# Designing a minibinder against a cupin domain

How can a small protein grip a surface where greasy, polar and charged side chains lie close together? This site on a cupin type-2 domain-containing protein, formed mostly of loops and helix, poses that problem: covering nonpolar groups is favorable, but burying polar ones without a partner is costly.

Target sequence: MKVVKYDSAKRYQPEKGWERISLCEESDISIEYFVKPPKHSSPKHNHPNSQILIVLEGQLSIWTEKDGEVLLNKYDTAYIEGDEVHIVTNPLDTPSVGLDIFVPGRSFDFWLKKKDLLNK

Starting minibinder, 63 residues: QPPVKVIDIIKPGKDQYAIFVEYDGELYSRQTTISKEKLKKMTEETYRRMLEEGKFFNAKDDQ

This is the structural model for those sequences.
Amino acid sequence: MKVVKYDSAKRYQPEKGWERISLCEESDISIEYFVKPPKHSSPKHNHPNSQILIVLEGQLSIWTEKDGEVLLNKYDTAYIEGDEVHIVTNPLDTPSVGLDIFVPGRSFDFWLKKKDLLNK
Amino acid sequence: QPPVKVIDIIKPGKDQYAIFVEYDGELYSRQTTISKEKLKKMTEETYRRMLEEGKFFNAKDDQ
Repeated sequence: MKVVKYDSAKRYQPEKGWERISLCEESDISIEYFVKPPKHSSPKHNHPNSQILIVLEGQLSIWTEKDGEVLLNKYDTAYIEGDEVHIVTNPLDTPSVGLDIFVPGRSFDFWLKKKDLLNK
Repeated sequence: QPPVKVIDIIKPGKDQYAIFVEYDGELYSRQTTISKEKLKKMTEETYRRMLEEGKFFNAKDDQ
């Protein structure tokens, strides 16, 4: 059994008020807890991992080319196929909170490397 | 034509790689299942074609 304590978990803050917290980081699965600031939209992107997004507080909308923009309320869940291009938005004037589950698992290494290269 | 320079290739997960390239003074990235060995063997022309086909994301856009 591996235990991750929330208060000591790895954290990544891409922008002010956007928190990403690694609750599970295994080769076959990973879990990120996130806080998305008011009115924030993630950049359009994709990745090979499949992704499950679960809303814990507030609201999130997900845009894909196939389905357009779909609003998710607390506990609503979306499955995003691997390589599917998507945008995640917090439409509220208050923070929203969710979980992202990735299969296979991933770490923050990609974004940390990108941030490091951009600051040169 | 501006050169395409491979900046780094990393492994952020199982059977997953990320490649960073510089093209026309800007940083681009791609997350892929293509192996590190194959990525190292790709020609500059192949990378340029992939960039022109929109297979990379500009890193400033936080993709």

All structures and binding outcomes here are computed predictions, not measurements. Each round modifies the best design so far, and every substitution is in the binder.

## Round 1: I10F and G13T

Problem: Ile10, on the binder's first strand, touches target Lys113, and loop residue Gly13 grazes target Gly105. Do I10F and G13T together weaken or strengthen binding?

Solution: They weaken predicted binding. The variant cannot be placed reliably on the target, so neither substitution can be singled out.

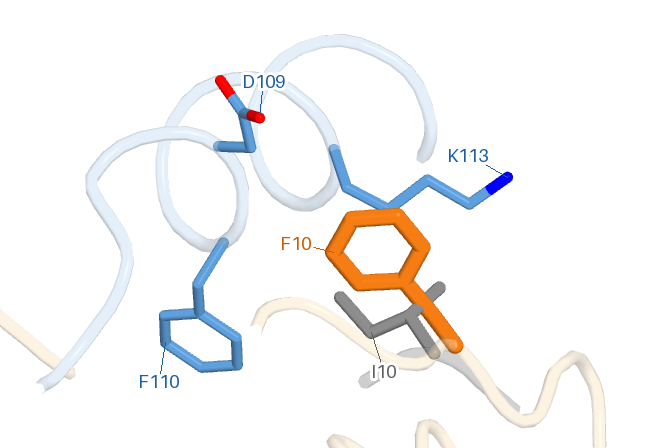
I10F with target Asp109, Phe110 and Lys113, showing the old side chain in gray, the new in orange and target residues in blue. Dashes in these pictures mark polar contacts in a single prediction; the text goes by what most predictions agree on, which may be fewer bonds.

## Round 2: D8F

Problem: Binder Asp8, on the first strand, forms a salt bridge with target Lys113. Estimate whether D8F improves, impairs or maintains binding.

Solution: It likely maintains predicted binding, and is not kept. Phe8 finds no steady partner, and the binder shifts, losing contact with target Leu117. New hydrogen bonds to target Arg106 and Tyr12 may compensate.

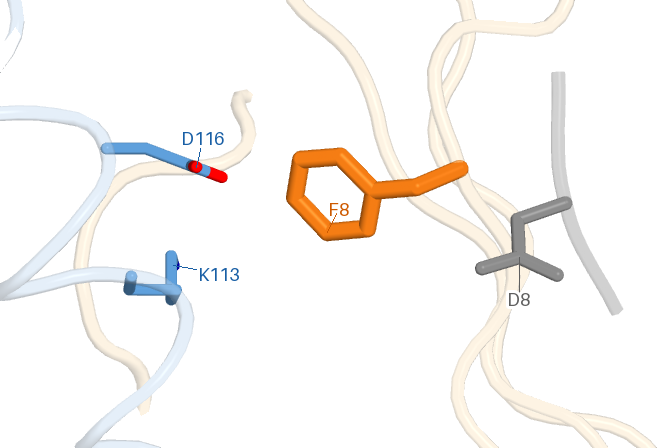
D8F with target Lys113 and Asp116.

## Round 3: Q31E and F57Q

Problem: Gln31, on the binder's third strand, touches target His47 and Phe110, while loop residue Phe57 meets target His45 and Asn46. Compare the Q31E, F57Q variant with the best design so far: which binds more tightly?

Solution: The variant is predicted to, and both substitutions carry forward. Glu31 retains the old contacts and adds a salt bridge to target Arg106. Gln57 lies against target Pro43 and His45 and hydrogen-bonds to the Lys44 backbone. Either polar pairing could explain the gain.

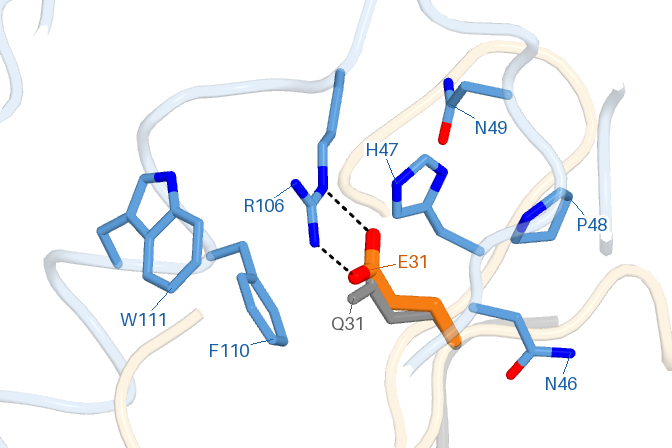
Q31E with target His47, Arg106 and Phe110.

## Round 4: F20I

Problem: Binder Phe20, on the second strand, rests against target Phe110, Lys113, Lys114 and Leu117. Claim: F20I makes a better binder. Agree or disagree?

Solution: Disagree; predicted binding is far worse. Ile20 reaches only target Leu117, probably because it cannot span the helical surface as the ring does.

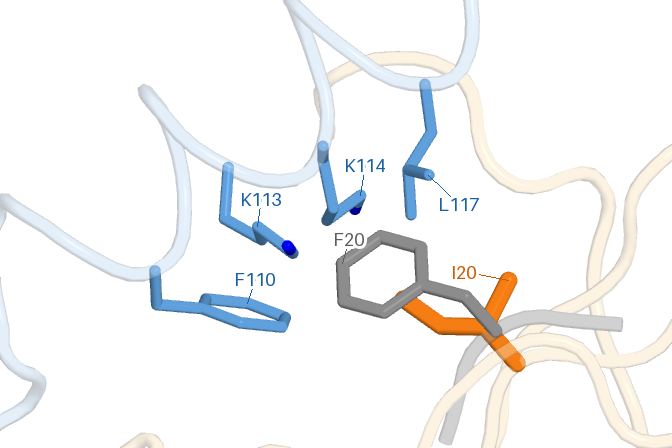
F20I with target Phe110, Lys113, Lys114 and Leu117.

## Round 5: D62F

Problem: Binder loop residue Asp62 touches target Pro14 and Trp18, hydrogen-bonds to Tyr12 and pairs with Lys114, but lies near the like-charged Glu15. Does D62F weaken or strengthen binding?

Solution: It greatly strengthens predicted binding and is kept. Phe62 nestles against target Pro43, His45, Phe110 and Trp111, its backbone hydrogen-bonding to Lys114, while binder Gln63 takes over target Tyr12 and Pro14. Burying a ring among rings, and removing a repulsion, probably outweighs the lost salt bridge.

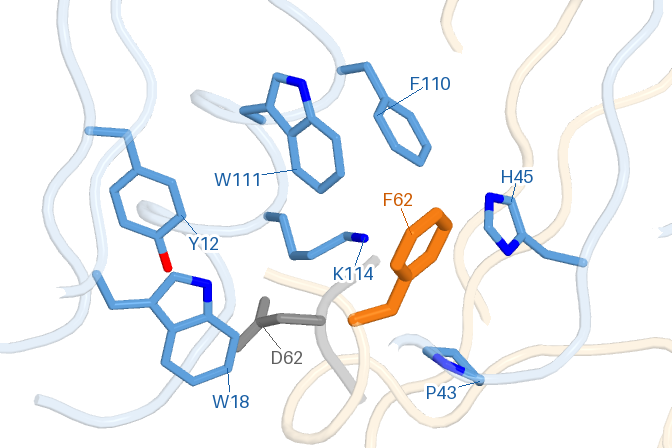
D62F with target Pro43, His45, Phe110, Trp111 and Lys114.

## Round 6: A18I

Problem: Binder Ala18, on the second strand, touches target Phe110. Estimate whether A18I improves, impairs or maintains binding.

Solution: It is expected to impair binding severely. No dependable bound arrangement emerges; there may be too little room here for a branched side chain.

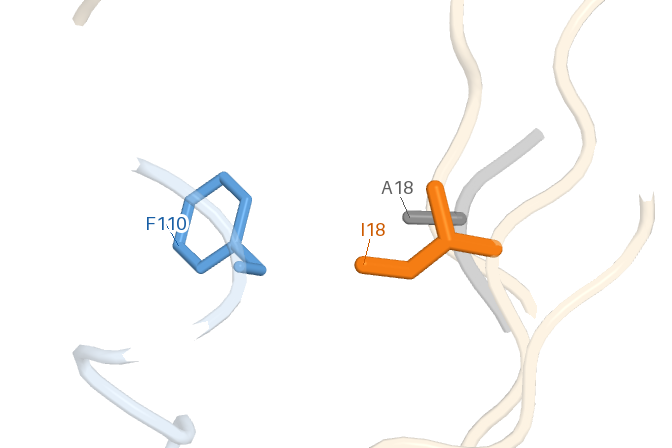
A18I with target Phe110.

## Round 7: T33R

Problem: Binder loop residue Thr33 touches target Pro48. Compare T33R with the best design so far: which binds more tightly?

Solution: The T33R variant, by prediction, so it carries forward. Arg33 still touches target Pro48, adding a hydrogen bond to its backbone and a salt bridge to target Asp83. Length and positive charge plausibly bring these partners within reach.

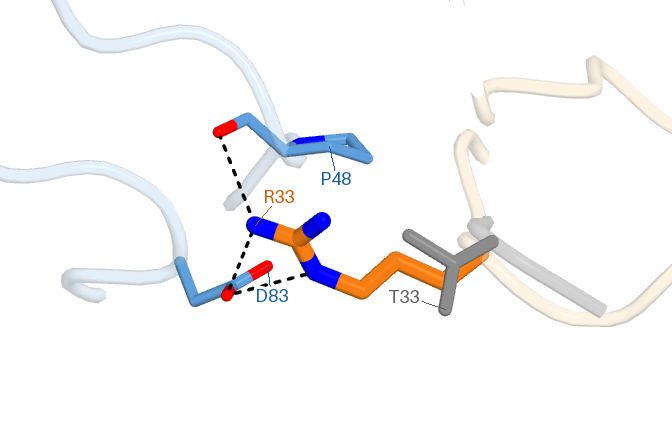
T33R with target Pro48 and Asp83.

## Round 8: D8Y

Problem: Binder Asp8 still pairs with target Lys113. Claim: D8Y makes a better binder. Agree or disagree?

Solution: Disagree; computed binding is much worse. Tyr8 touches target Lys113 without a salt bridge. Yet D8F lost that bridge harmlessly in an earlier design, so the contacts do not fully explain this result.

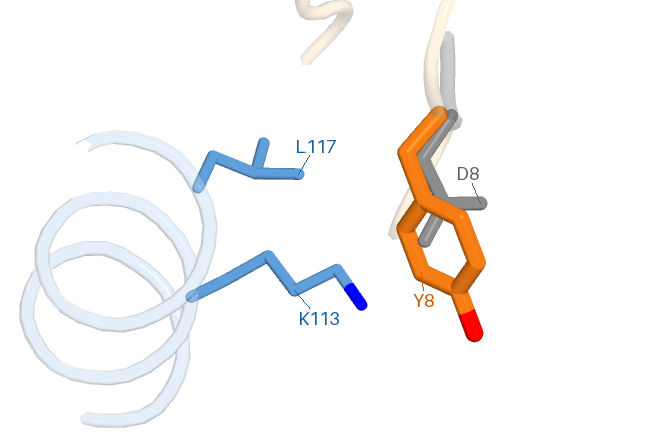
D8Y with target Lys113 and Leu117.

## Round 9: Q16D

Problem: Binder Gln16, on the second strand, touches target Pro48 and hydrogen-bonds to Asn49. Does Q16D weaken or strengthen binding?

Solution: It sharply weakens predicted binding. Asp16 preserves both interactions, leaving the cause unclear. A negative charge may be costly to bury here.

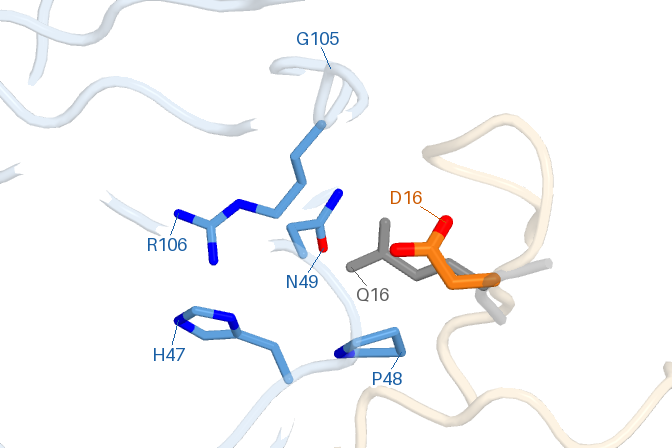
Q16D with target Pro48, Asn49 and Arg106.

## Round 10: R33M

Problem: Binder Arg33 engages target Pro48 and Asp83. Estimate whether R33M improves, impairs or maintains binding.

Solution: It greatly impairs modelled binding. Met33 touches target Pro48 but forms neither the hydrogen bond nor the salt bridge, suggesting that arginine's charged tip matters beyond its length.

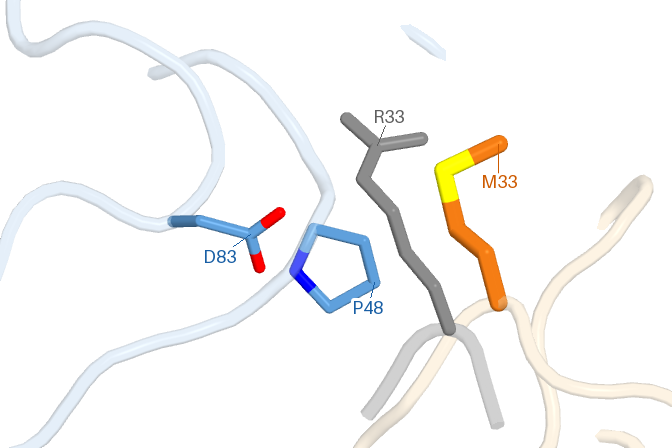
R33M with target Pro48 and Asp83.

## Round 11: F20A

Problem: Binder Phe20 covers target Phe110, Lys113, Lys114 and Leu117. Compare F20A with the best design so far: which binds more tightly?

Solution: The best design so far, by a wide predicted margin. Ala20 touches only target Leu117, the binder shifts, and its Asp8 salt bridge breaks. The ring appears to help seat the binder.

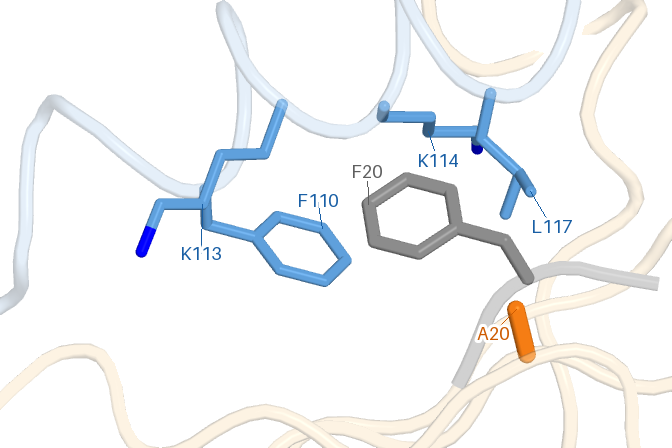
F20A with target Phe110, Lys113, Lys114 and Leu117.

## Round 12: Q57F

Problem: Binder Gln57 touches target Pro43 and His45 and hydrogen-bonds to the Lys44 backbone. Claim: Q57F makes a better binder. Agree or disagree?

Solution: Disagree; it is predicted to bind far worse. Phe57 lies along target Lys44, His45 and Asn46 without that hydrogen bond, and binder Gln63 loses target Tyr12 and Pro14. An amide seems to suit this exposed backbone better than a ring.

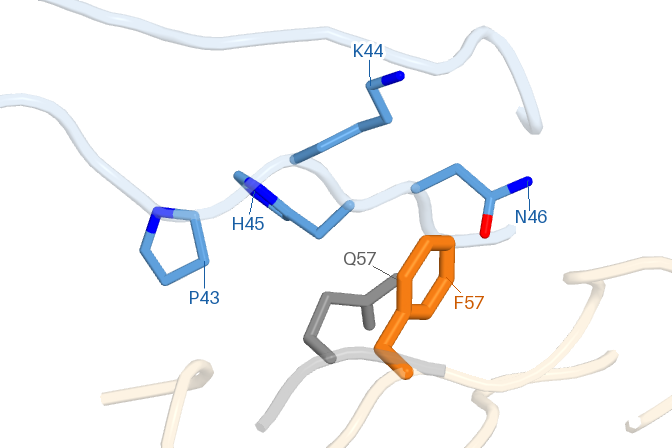
Q57F with target Pro43, Lys44, His45 and Asn46.

## Round 13: F20V and Q57F

Problem: Binder Phe20 covers the target's helical surface, and binder Gln57 bonds to the backbone of target Lys44. Do F20V and Q57F together weaken or strengthen binding?

Solution: They greatly weaken predicted binding, and the binder's placement becomes uncertain. Both may contribute, since Q57F and other smaller residues at position 20 fare poorly alone.

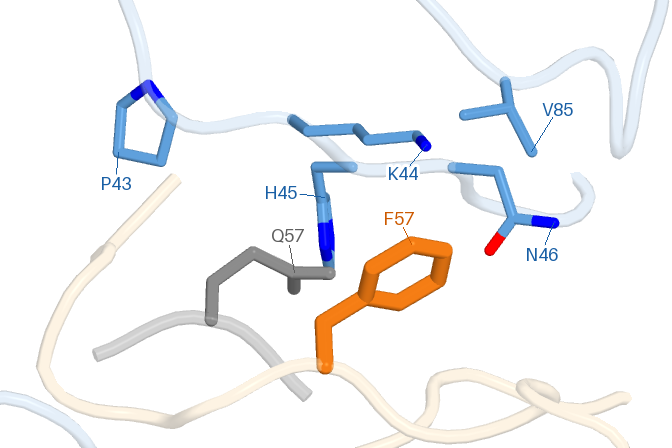
Q57F with target Pro43, Lys44, His45, Asn46 and Val85.

## Round 14: F20S and R30K

Problem: Binder Phe20 spans target Phe110 to Leu117, while Arg30, on the binder's third strand, only brushes target Asn46. Estimate whether F20S with R30K improves, impairs or maintains binding.

Solution: The pair is expected to impair it severely, and yields no trustworthy complex. Replacing the ring with small, polar serine is the likelier cause, though R30K is not tested alone.

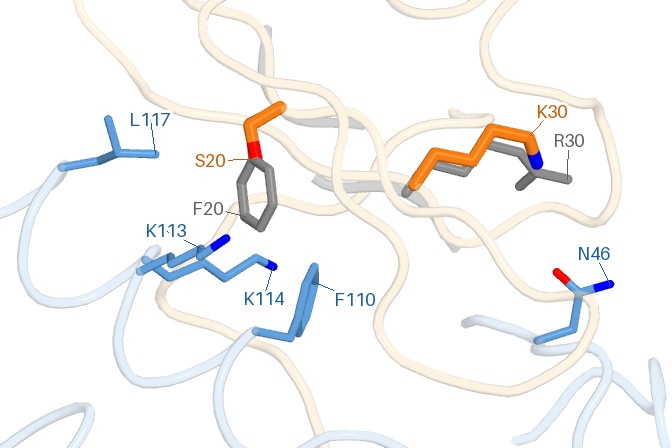
F20S and R30K with target Asn46, Phe110, Lys113, Lys114 and Leu117.

## Round 15: E31Q

Problem: Binder Glu31 touches target His47 and Phe110 and pairs with Arg106. Compare E31Q with the best design so far: which binds more tightly?

Solution: The best design so far is predicted to bind much more tightly. Gln31 retains target His47 and Phe110 but loses the salt bridge. Because the side chains are so similar in shape, charge is probably the difference.

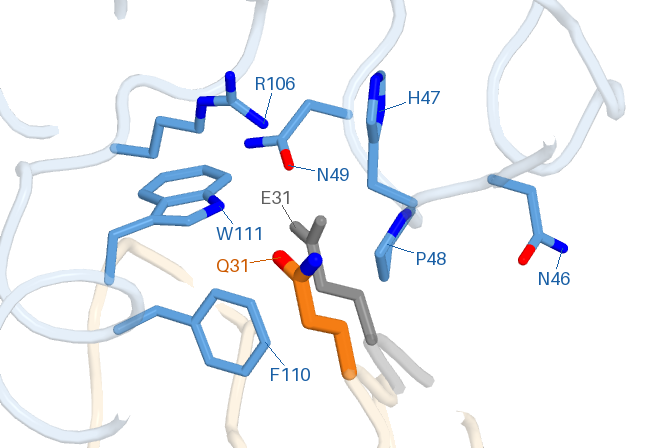
E31Q with target His47, Arg106 and Phe110.

## Round 16: P12A and Q57F

Problem: Binder loop residue Pro12 shares a backbone hydrogen bond with target Ser107, and binder Gln57 bonds to target Lys44. Claim: P12A with Q57F makes a better binder. Agree or disagree?

Solution: Disagree; modelled binding is far worse. Ala12 preserves the backbone bond, whereas Phe57 lacks the bond to target Lys44. Q57F could account for the decline, leaving the effect of P12A unknown.

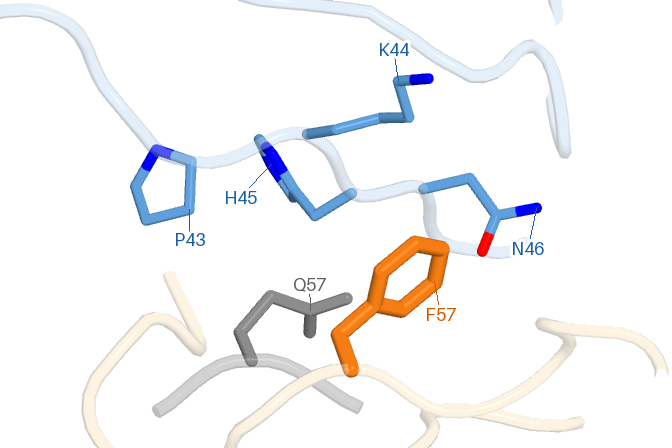
Q57F with target Pro43, Lys44, His45 and Asn46.

## Round 17: Q16L

Problem: Binder Gln16 touches target Pro48 and hydrogen-bonds to Asn49. Does Q16L weaken or strengthen binding?

Solution: Neither; predicted binding is about steady, and Gln16 stays. Leu16 gives up the hydrogen bond but rests against target Pro48 and Arg106, perhaps an even trade.

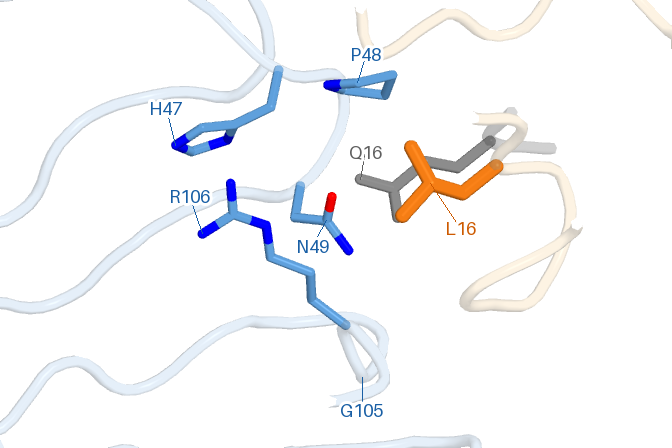
Q16L with target Pro48, Asn49 and Arg106.

## Round 18: F62D

Problem: Binder Phe62 sits among target Pro43, His45, Phe110 and Trp111. Estimate whether F62D improves, impairs or maintains binding.

Solution: It greatly impairs predicted binding. Asp62 touches only target Trp18, supporting the inference that this cluster of rings favors a nonpolar partner.

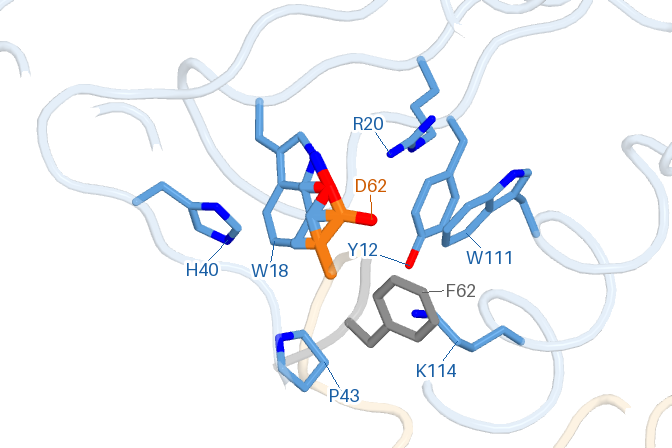
F62D with target Trp18, Pro43, Trp111 and Lys114.

## What this target wants from a binder

The overall best design carries Q31E, T33R, F57Q and D62F. It is predicted to bind far better than the starting design, with a confidently modelled interface.

Final sequence: QPPVKVIDIIKPGKDQYAIFVEYDGELYSRETRISKEKLKKMTEETYRRMLEEGKFQNAKDFQ

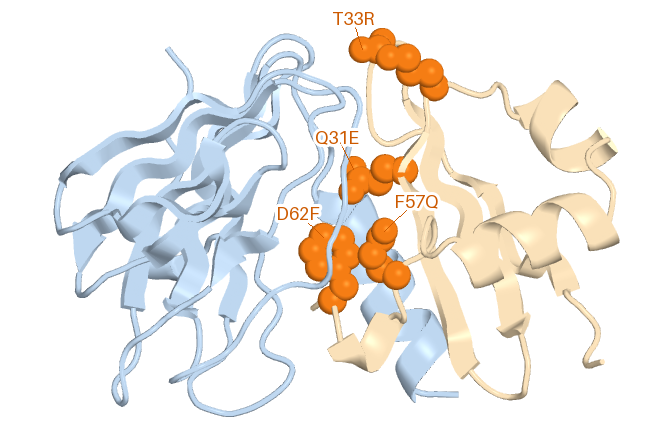
The final complex, with the target in pale blue, the binder in pale orange and side chains that differ from the start as orange spheres.

The predictions favor aromatic anchors on the binder: Phe20 across target Phe110, Lys113, Lys114 and Leu117, and Phe62 among target Pro43, His45, Phe110 and Trp111. Around them, they favor matched polar groups, with binder Glu31 facing target Arg106, binder Arg33 reaching target Asp83 and the Pro48 backbone, and binder Gln57 meeting the backbone of target Lys44.

Binder position 18 appears to need a small side chain, while position 16 accepts neutral glutamine or leucine. The predictions argue against aspartate at 16, tyrosine at 8, isoleucine at 18 and phenylalanine at 57, and against shrinking either aromatic anchor or removing the charge at 31 or 33.